Side-chain swaps in a minibinder against CheW

The target was the chemotaxis protein CheW from an unclassified Sphingomonas.

Target sequence: MHDLFLLAEIEGQMIAIRSGQVESVVDIGAITPIPRTTPDVRGLAALRSRVVTVVDAAIVMGGGESRMGRQRAVVTRVDGHYYALQVDALDDVAEFQALPLASGLVLGPAWRAVATGMIEIDDCPVLIVDLSAIVARIGRQTRVAA

Starting binder: RPIPYYEEFLKQANSILEATLERFYAKGSDDEDEAFDLLEDVFEEYIEEYFDDDDDDDKEEVERAFLAPLKRMLLLILEAEEQ

The two are predicted to dock like this:
């Protein structure tokens, strides 16, 4: 049995997102910064007929800022709120067989918190990531001096 | 679909949040439901200033599009400042 996944890259890590979590894929142009929030929250943006919260997924996962330029984002809806999760790269939607996380697969705490399974691409494991789990991590990163 | 209204009102987002936070902290409150009520009050003040009485459909659309994201943003600010 195969499911549809959107392939993306966060912090150099290729991941798979179940298509059911994807409202749309967009380029984010203008962002209205909200300075009093945490660094992972880029601010607000207007997308067609809605306002979305723009979030840098790389920062949520404990990394540096997403690559600049055209800002690709995955729009998802969690608990009635729309988020545009900025990612480093996006590919097309494709069919894969969802597999359980392998028992020998070593994951850091952040990735284990959001991974729900894996797919295989050319015999390489790629994590299936739950976007709602990424959203739940917004604002949790400790802001210690680098 | 009126993109200009969304972009114009987005320019007000920080002012709306700042005015809300100023009132919330002046009351000495720690009740998030009160913060949301204050946000609704401040938001309505900005809506009434931006739109004429004849623009009820535009007011309703802007409220529908903005209020939830602003409430979410207000909560994120309050959580960040509780550190």
């Amino acid at each position: 049995m195969h499911d549809l996944f959107l392939l993306a890259e966060i912090e150099g890590q290729m991941i798979a997102i179940r298509s059911g979590q994807v409202e749309s894929v967009v380029d984010i142009g203008a962002i209205t910064p909200i300075p009093r929030t945490t660094p992972d929250v880029r601010g607000l943006a207007a997308l067609r007929s809605r306002v979305v919260t723009v979030v840098d997924a790389a920062i949520v996962m404990g990394g540096g800022e997403s690559r600049m330029g055209r800002q690709r984002a995955v729009v998802t809806r969690v608990d009635g709120h729309y988020y545009a999760l900025q990612v480093d790269a996006l590919d097309d939607v494709a069919e894969f067989q969802a597999l359980p996380l392998a028992s020998g697969l070593v994951l850091g705490p952040a990735w284990r918190a959001v991974a729900t399974g894996m797919i295989e691409i050319d015999d390489c494991p790629v994590l299936i990531v739950d976007l709602s789990a990424i959203v739940a991590r917004i604002g949790r990163q400790t802001r210690v001096a680098a | 679909r009126p993109i200009p209204y969304y972009e114009e009102f987005l320019k007000q987002a920080n002012s709306i949040l700042e005015a809300t936070l100023e009132r919330f902290y002046a009351k000495g409150s720690d009740d998030e439901d009160e913060a949301f009520d204050l946000l609704e009050d401040v938001f309505e003040e900005y809506i009434e200033e931006y739109f004429d009485d004849d623009d009820d459909d535009d007011k309703e659309e802007v409220e529908r599009a903005f209020l939830a994201p602003l409430k979410r943003m207000l909560l994120l600010i309050l959580e960040a400042e509780e550190q």

All structures and binding effects here were computed, and none was checked by experiment.

Step 1. Carrying N14→A + P69→D + E81→Q, the binder was predicted to be much weaker than the start, which remained the working design. In helix 1, A14 lost the asparagine's hydrogen bond to the backbone of target P33. In helix 3, D69 kept proline's contact with target V51 and hydrogen-bonded to target H81, but neutral Q81 gave up the salt bridge to target R36. Any of these could have contributed.

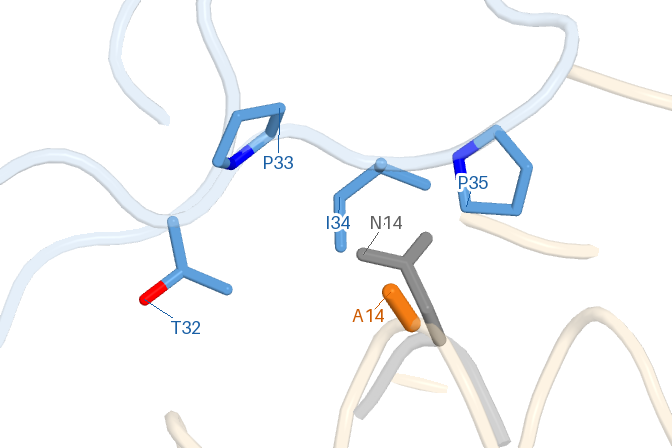
N14→A beside target P33, I34 and P35, with the old side chain gray, the new one orange and target residues blue. Only one of the repeated predictions is pictured each time, with dashes for its possible hydrogen bonds; only those that persist from model to model count as bonds in the text.

Step 2. What Y6→Q + M73→L + L75→E did to predicted binding was strengthen it, and this became the working design. In helix 1, Q6 lost tyrosine's packing and its hydrogen bond to the target's S49 backbone, while binder I3 shifted from target R48 onto S49 and R50. L73 covered less ground than methionine but still met target I34, T37 and L44, perhaps benefiting from being less flexible. Position 75 had no lasting target contact either way. The contacts alone did not explain the gain.

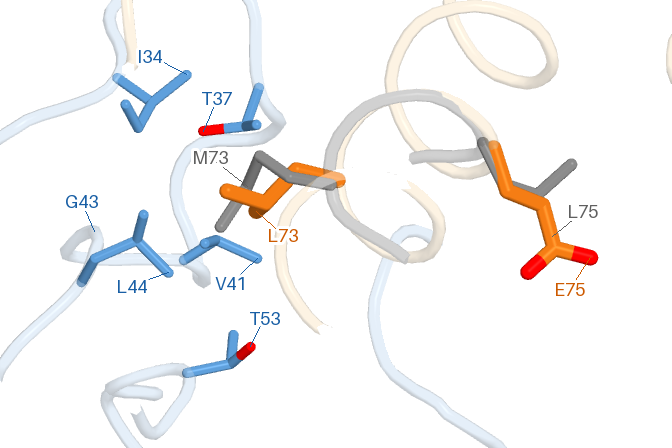
M73→L and L75→E, with target I34, T37, V41 and L44.

Step 3. Taken as a whole, the I3→Q + E18→Q + A65→N variant was expected to bind far less tightly than the working design. Q3, in the N-terminal loop, no longer rested on target S49 and R50, and uncharged Q18 lost helix 1's salt bridge to target R36. Position 65 stayed marginal. Losing nonpolar packing and a charge pair together may have been the cost.

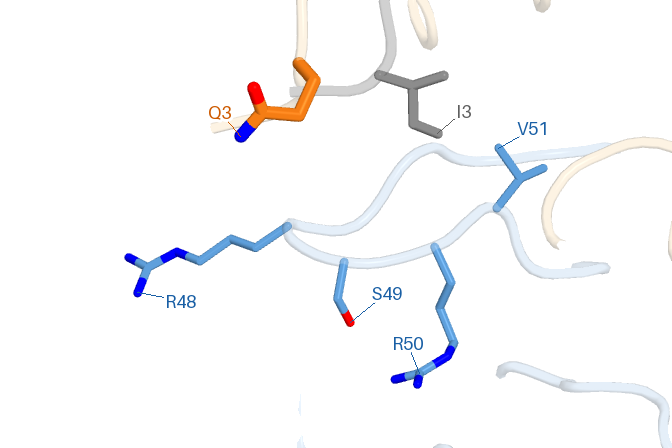
I3→Q near target R48, S49, R50 and V51.

Step 4. Variant R72→Q + L73→V + E81→Q behaved in the model as a severely compromised binder. It had no reliable placement on the target, so its contacts could not be read. The swaps removed helix 3 side chains that had engaged target H81 and Y83 (R72), I34, T37 and L44 (L73), and R36 (E81). Shorter or uncharged replacements plausibly anchored the helix less well.

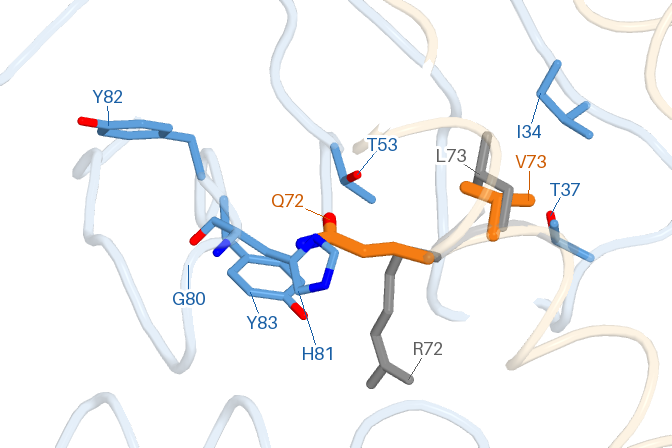
L73→V and R72→Q laid onto the earlier design's pose, near target I34, T37, H81 and Y83.

Step 5. With A13→V + E18→Y + I77→Q, the binder was predicted to fall well below the working design. V13 reached target L44, but Y18 lost the salt bridge to target R36. Q77 traded isoleucine's packing against target R36 and T37 for a hydrogen bond to the P35 backbone, and binder L21 also left R36. That target loop seemed to prefer nonpolar cover.

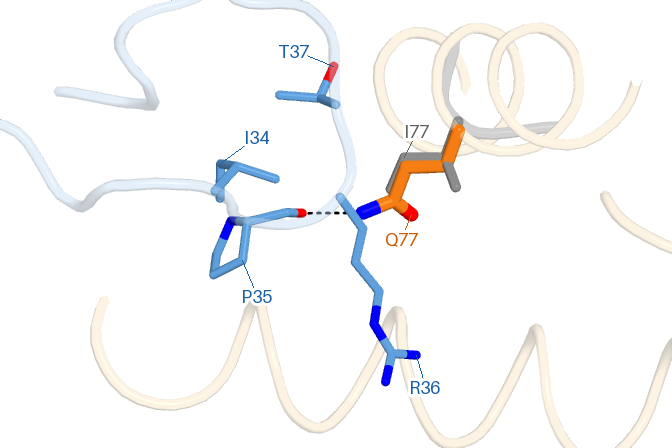
I77→Q beside target I34, P35, R36 and T37.

Step 6. The computed effect of N14→G + L17→I + L74→I was to strengthen binding, so these swaps joined the working design. N14 was by then only grazing the target, as G14 did afterward. I17 kept leucine's contact with target I34, and position 74 stayed off the interface. Binder E18 exchanged its salt bridge to target R36 for packing on P35. Glycine may have let helix 1 sit more comfortably against this loop, though no swap was tested alone.

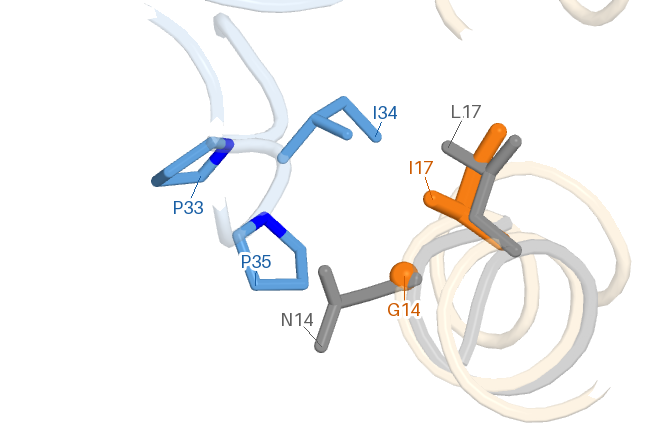
N14→G and L17→I beside target P33, I34 and P35.

Step 7. The Q6→F + G14→A + F66→R variant was expected to bind much less tightly than the working design. F6 gained packing on target A46, R50 and V51, while A14 made little contact. In helix 3, R66 largely lost phenylalanine's hold on target V51, and binder I3 slipped off target R50. A charged side chain was probably a poor partner for that nonpolar valine.

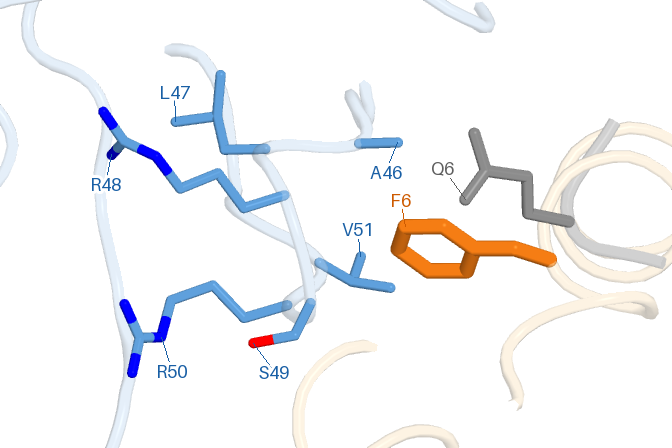
Q6→F near target A46, R50 and V51.

Step 8. Variant P69→E + L76→W + Q83→Y was modeled as a far poorer binder than the working design. E69 left target V51 and hydrogen-bonded to target H81. W76 extended leucine's contact with target I138 to V41, T53 and Y83, while the binder's new C-terminal tyrosine lost glutamine's contact with target R143. The broader footprint of tryptophan did not rescue the combination.

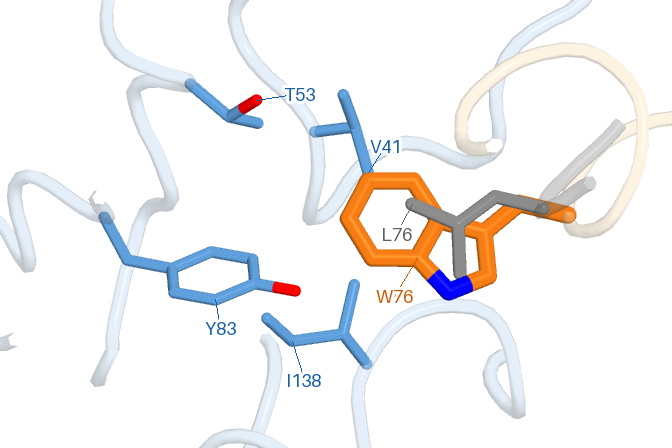
L76→W among target V41, T53, Y83 and I138.

Step 9. Carrying R1→I + L10→F + P69→E, the binder was predicted to be much weaker than the working design. Position 1 had little contact to lose. F10 met target A46 and V51 instead of L44, and E69 kept target V51 while bonding to H81. Binder I3 lost target S49 and R50, and binder E18 lost target P35, suggesting that the larger ring might have displaced helix 1.

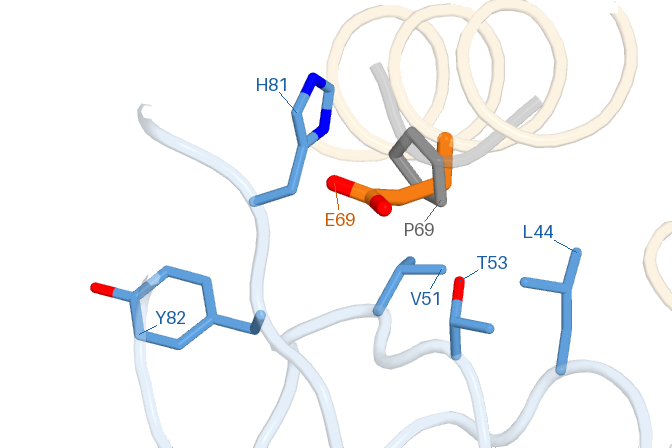
P69→E near target L44, V51 and H81.

Step 10. What I3→E + G14→A + P69→A did to computed binding was weaken it sharply. E3 lost isoleucine's packing on target S49 and R50 and formed no salt bridge, despite the nearby arginines. A14 gained contact with target P35, but A69 no longer covered target V51. The lost nonpolar contacts were a plausible cause.

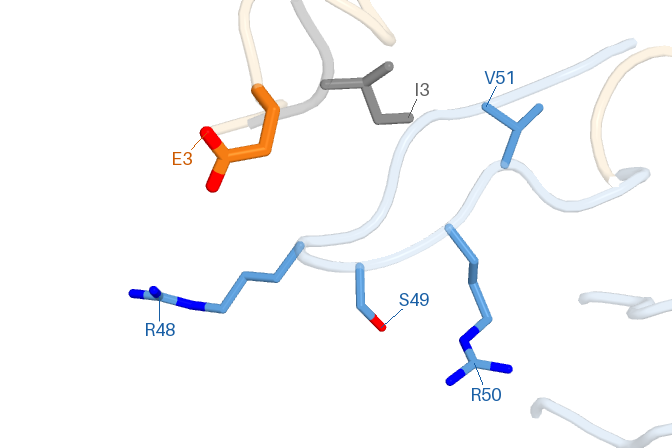
I3→E near target R48, S49 and R50.

Step 11. The I3→F + L73→A + L76→G variant was expected to bind far more weakly than the working design, and the model could not place it reliably. The swaps removed the leucines that had covered target I34, L44 and I138, and enlarged the residue facing target S49 and R50. Glycine also tends to destabilize a helix. The effect of F3 could not be separated from these losses.

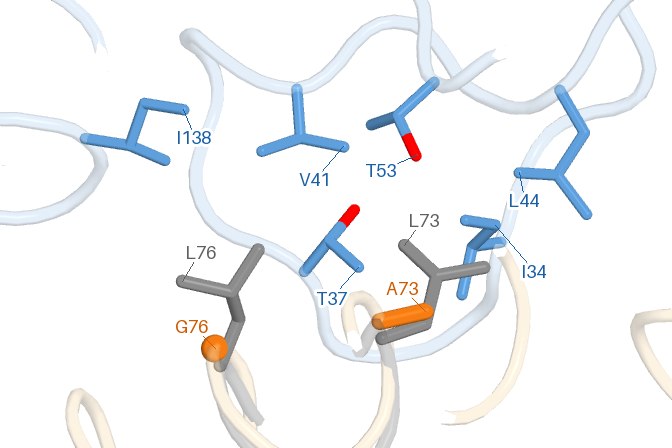
L73→A and L76→G, with target I34, L44 and I138.

Step 12. Variant L21→W + R72→F + I77→E came out in the prediction as a badly compromised binder. W21 still lay against target R36. F72 packed on target T53, Y83 and I138, but lacked arginine's hydrogen bond to Y83 and its contact with H81. E77 lost its packing on target R36 and T37, and binder E81 lost its salt bridge. As with glutamine earlier, a polar residue seemed ill suited to position 77.

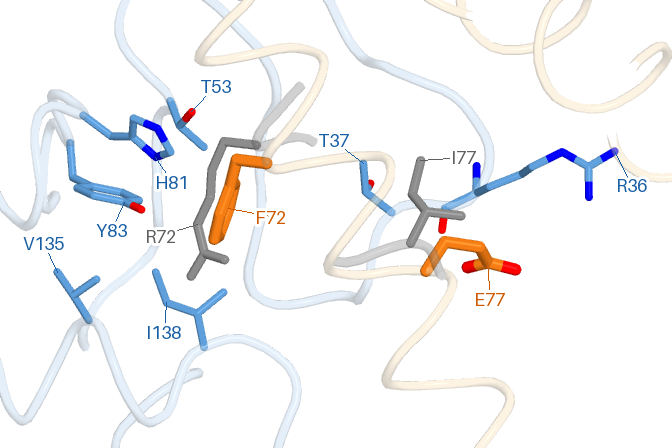
R72→F and I77→E, with target R36, T37, H81 and Y83.

Step 13. With R1→K + A65→K + R72→Y, the binder was predicted to be far weaker than the working design. K1 stayed clear of the target, and K65 gained a hydrogen bond to the backbone of target S49. Y72 touched target Y83 without hydrogen-bonding to it, and lost target H81. Arginine's combination of reach and hydrogen-bond donors may have been hard to replace.

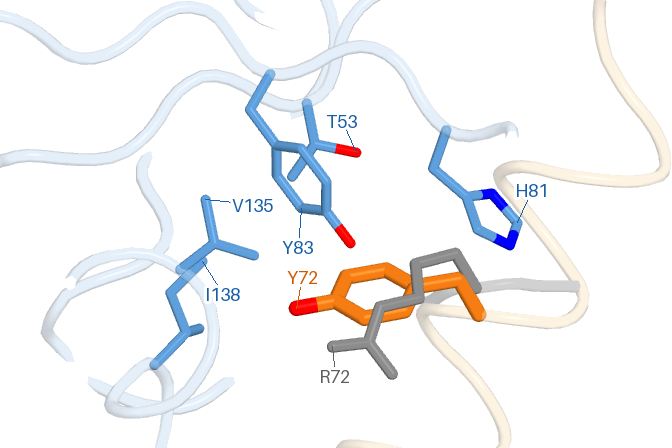
R72→Y near target T53, H81 and Y83.

Step 14. The modeled effect of P69→S + A80→K + E81→A was a large drop in binding. S69 left target V51, and A81 could not pair with target R36. K80 gained target T38, and binder Q6 hydrogen-bonded to the target's R48 and S49 backbone. Those additions apparently did not compensate, especially as binder I3 and R72 also lost packing.

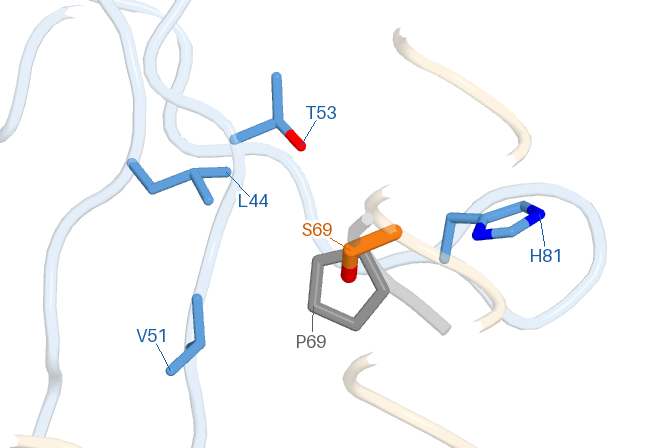
P69→S near target L44, V51 and H81.

Step 15. The A13→Q + A68→E + E81→D variant was expected to bind less tightly than the working design, though by a smaller margin than the earlier losses. Q13 gained target L44, and position 68 still only brushed target H81. D81 kept the salt bridge to target R36 and added another to R143. The contacts did not explain the decline, although replacing helix-favoring alanines could have mattered.

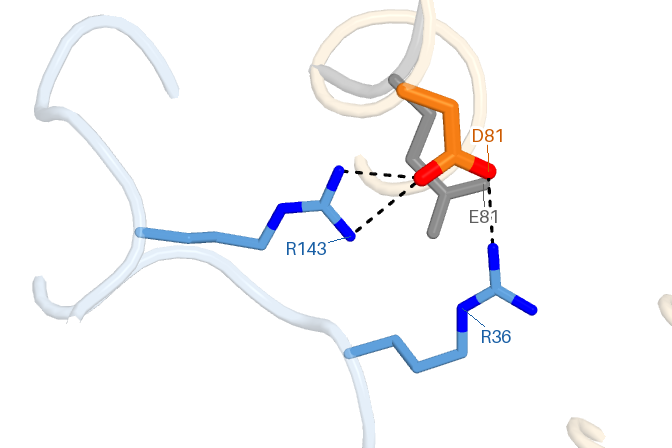
E81→D with target R36 and R143.

Step 16. Variant I3→Q + A13→I + E81→D behaved computationally as a much weaker binder than the working design. I13 gained target I34, and D81 retained the salt bridge to target R36, but Q3 lost all lasting contact. As in step 3, giving up isoleucine's packing on target S49 and R50 was a likely contributor.

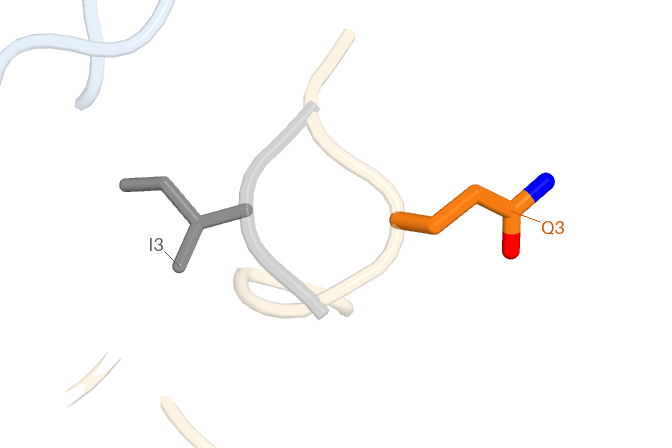
I3→Q with the old binder laid onto the new pose, and no target residue close enough to draw.

Step 17. Carrying R1→P + P69→D + L70→T, the binder was predicted to be much weaker than the working design. Positions 1 and 70 lost only faint contacts. D69 bonded to target H81 but left V51, and binder I3 lost target R50. Every variant replacing P69 had fared poorly, even those retaining V51, so proline may also have shaped helix 3 usefully.

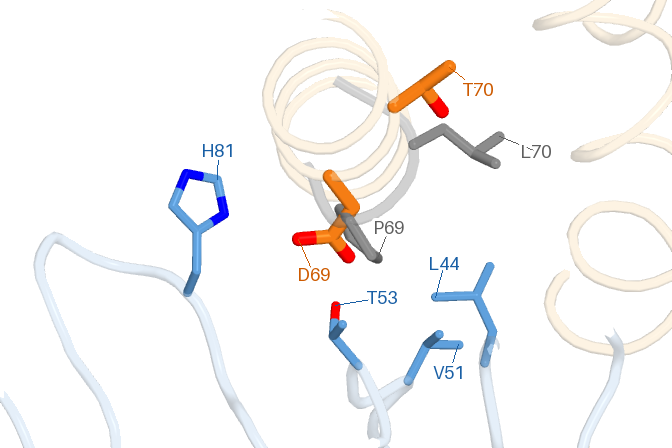
P69→D and L70→T near target L44, V51 and H81.

The best design overall came from step 6. It carried Y6→Q + N14→G + L17→I + M73→L + L74→I + L75→E, and had a confidently modeled interface and better predicted binding than the start.

Final binder: RPIPYQEEFLKQAGSIIEATLERFYAKGSDDEDEAFDLLEDVFEEYIEEYFDDDDDDDKEEVERAFLAPLKRLIELILEAEEQ

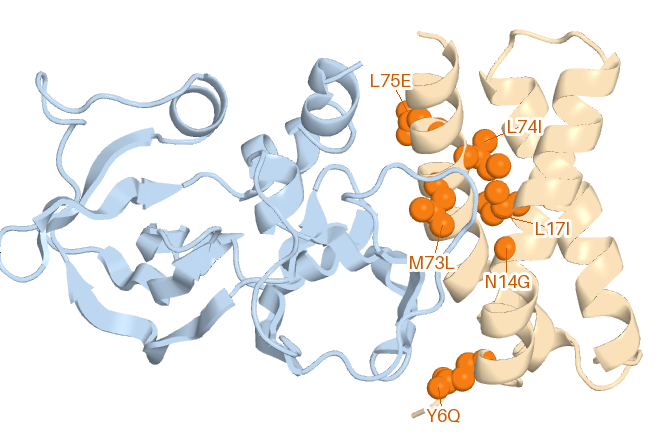
The final complex, with the target pale blue, the binder pale orange and side chains that differ from the start as orange spheres.

Because swaps always came in groups, preferences at single positions remain inferences. The predictions favored a nonpolar core, with binder L10, I17 and L73 over target I34 and L44, F66 and P69 on target V51, and L76 on target I138. Binder I3 covered target S49 and R50 at one edge. Along the target's P35 to T37 loop, the favored arrangement had binder L21 and I77 for packing, E18 against P35 and glycine at 14. The polar anchors were binder R72, hydrogen-bonded to target Y83, and binder E81, paired with target R36.

The predictions argued against polar residues at binder positions 3, 66 and 77, shrinking 73, replacing P69 or R72, and removing the charge at 81. Larger aromatic rings and added hydrogen bonds to target H81 appeared only in variants with weaker predicted binding, so extra contacts alone were a poor guide.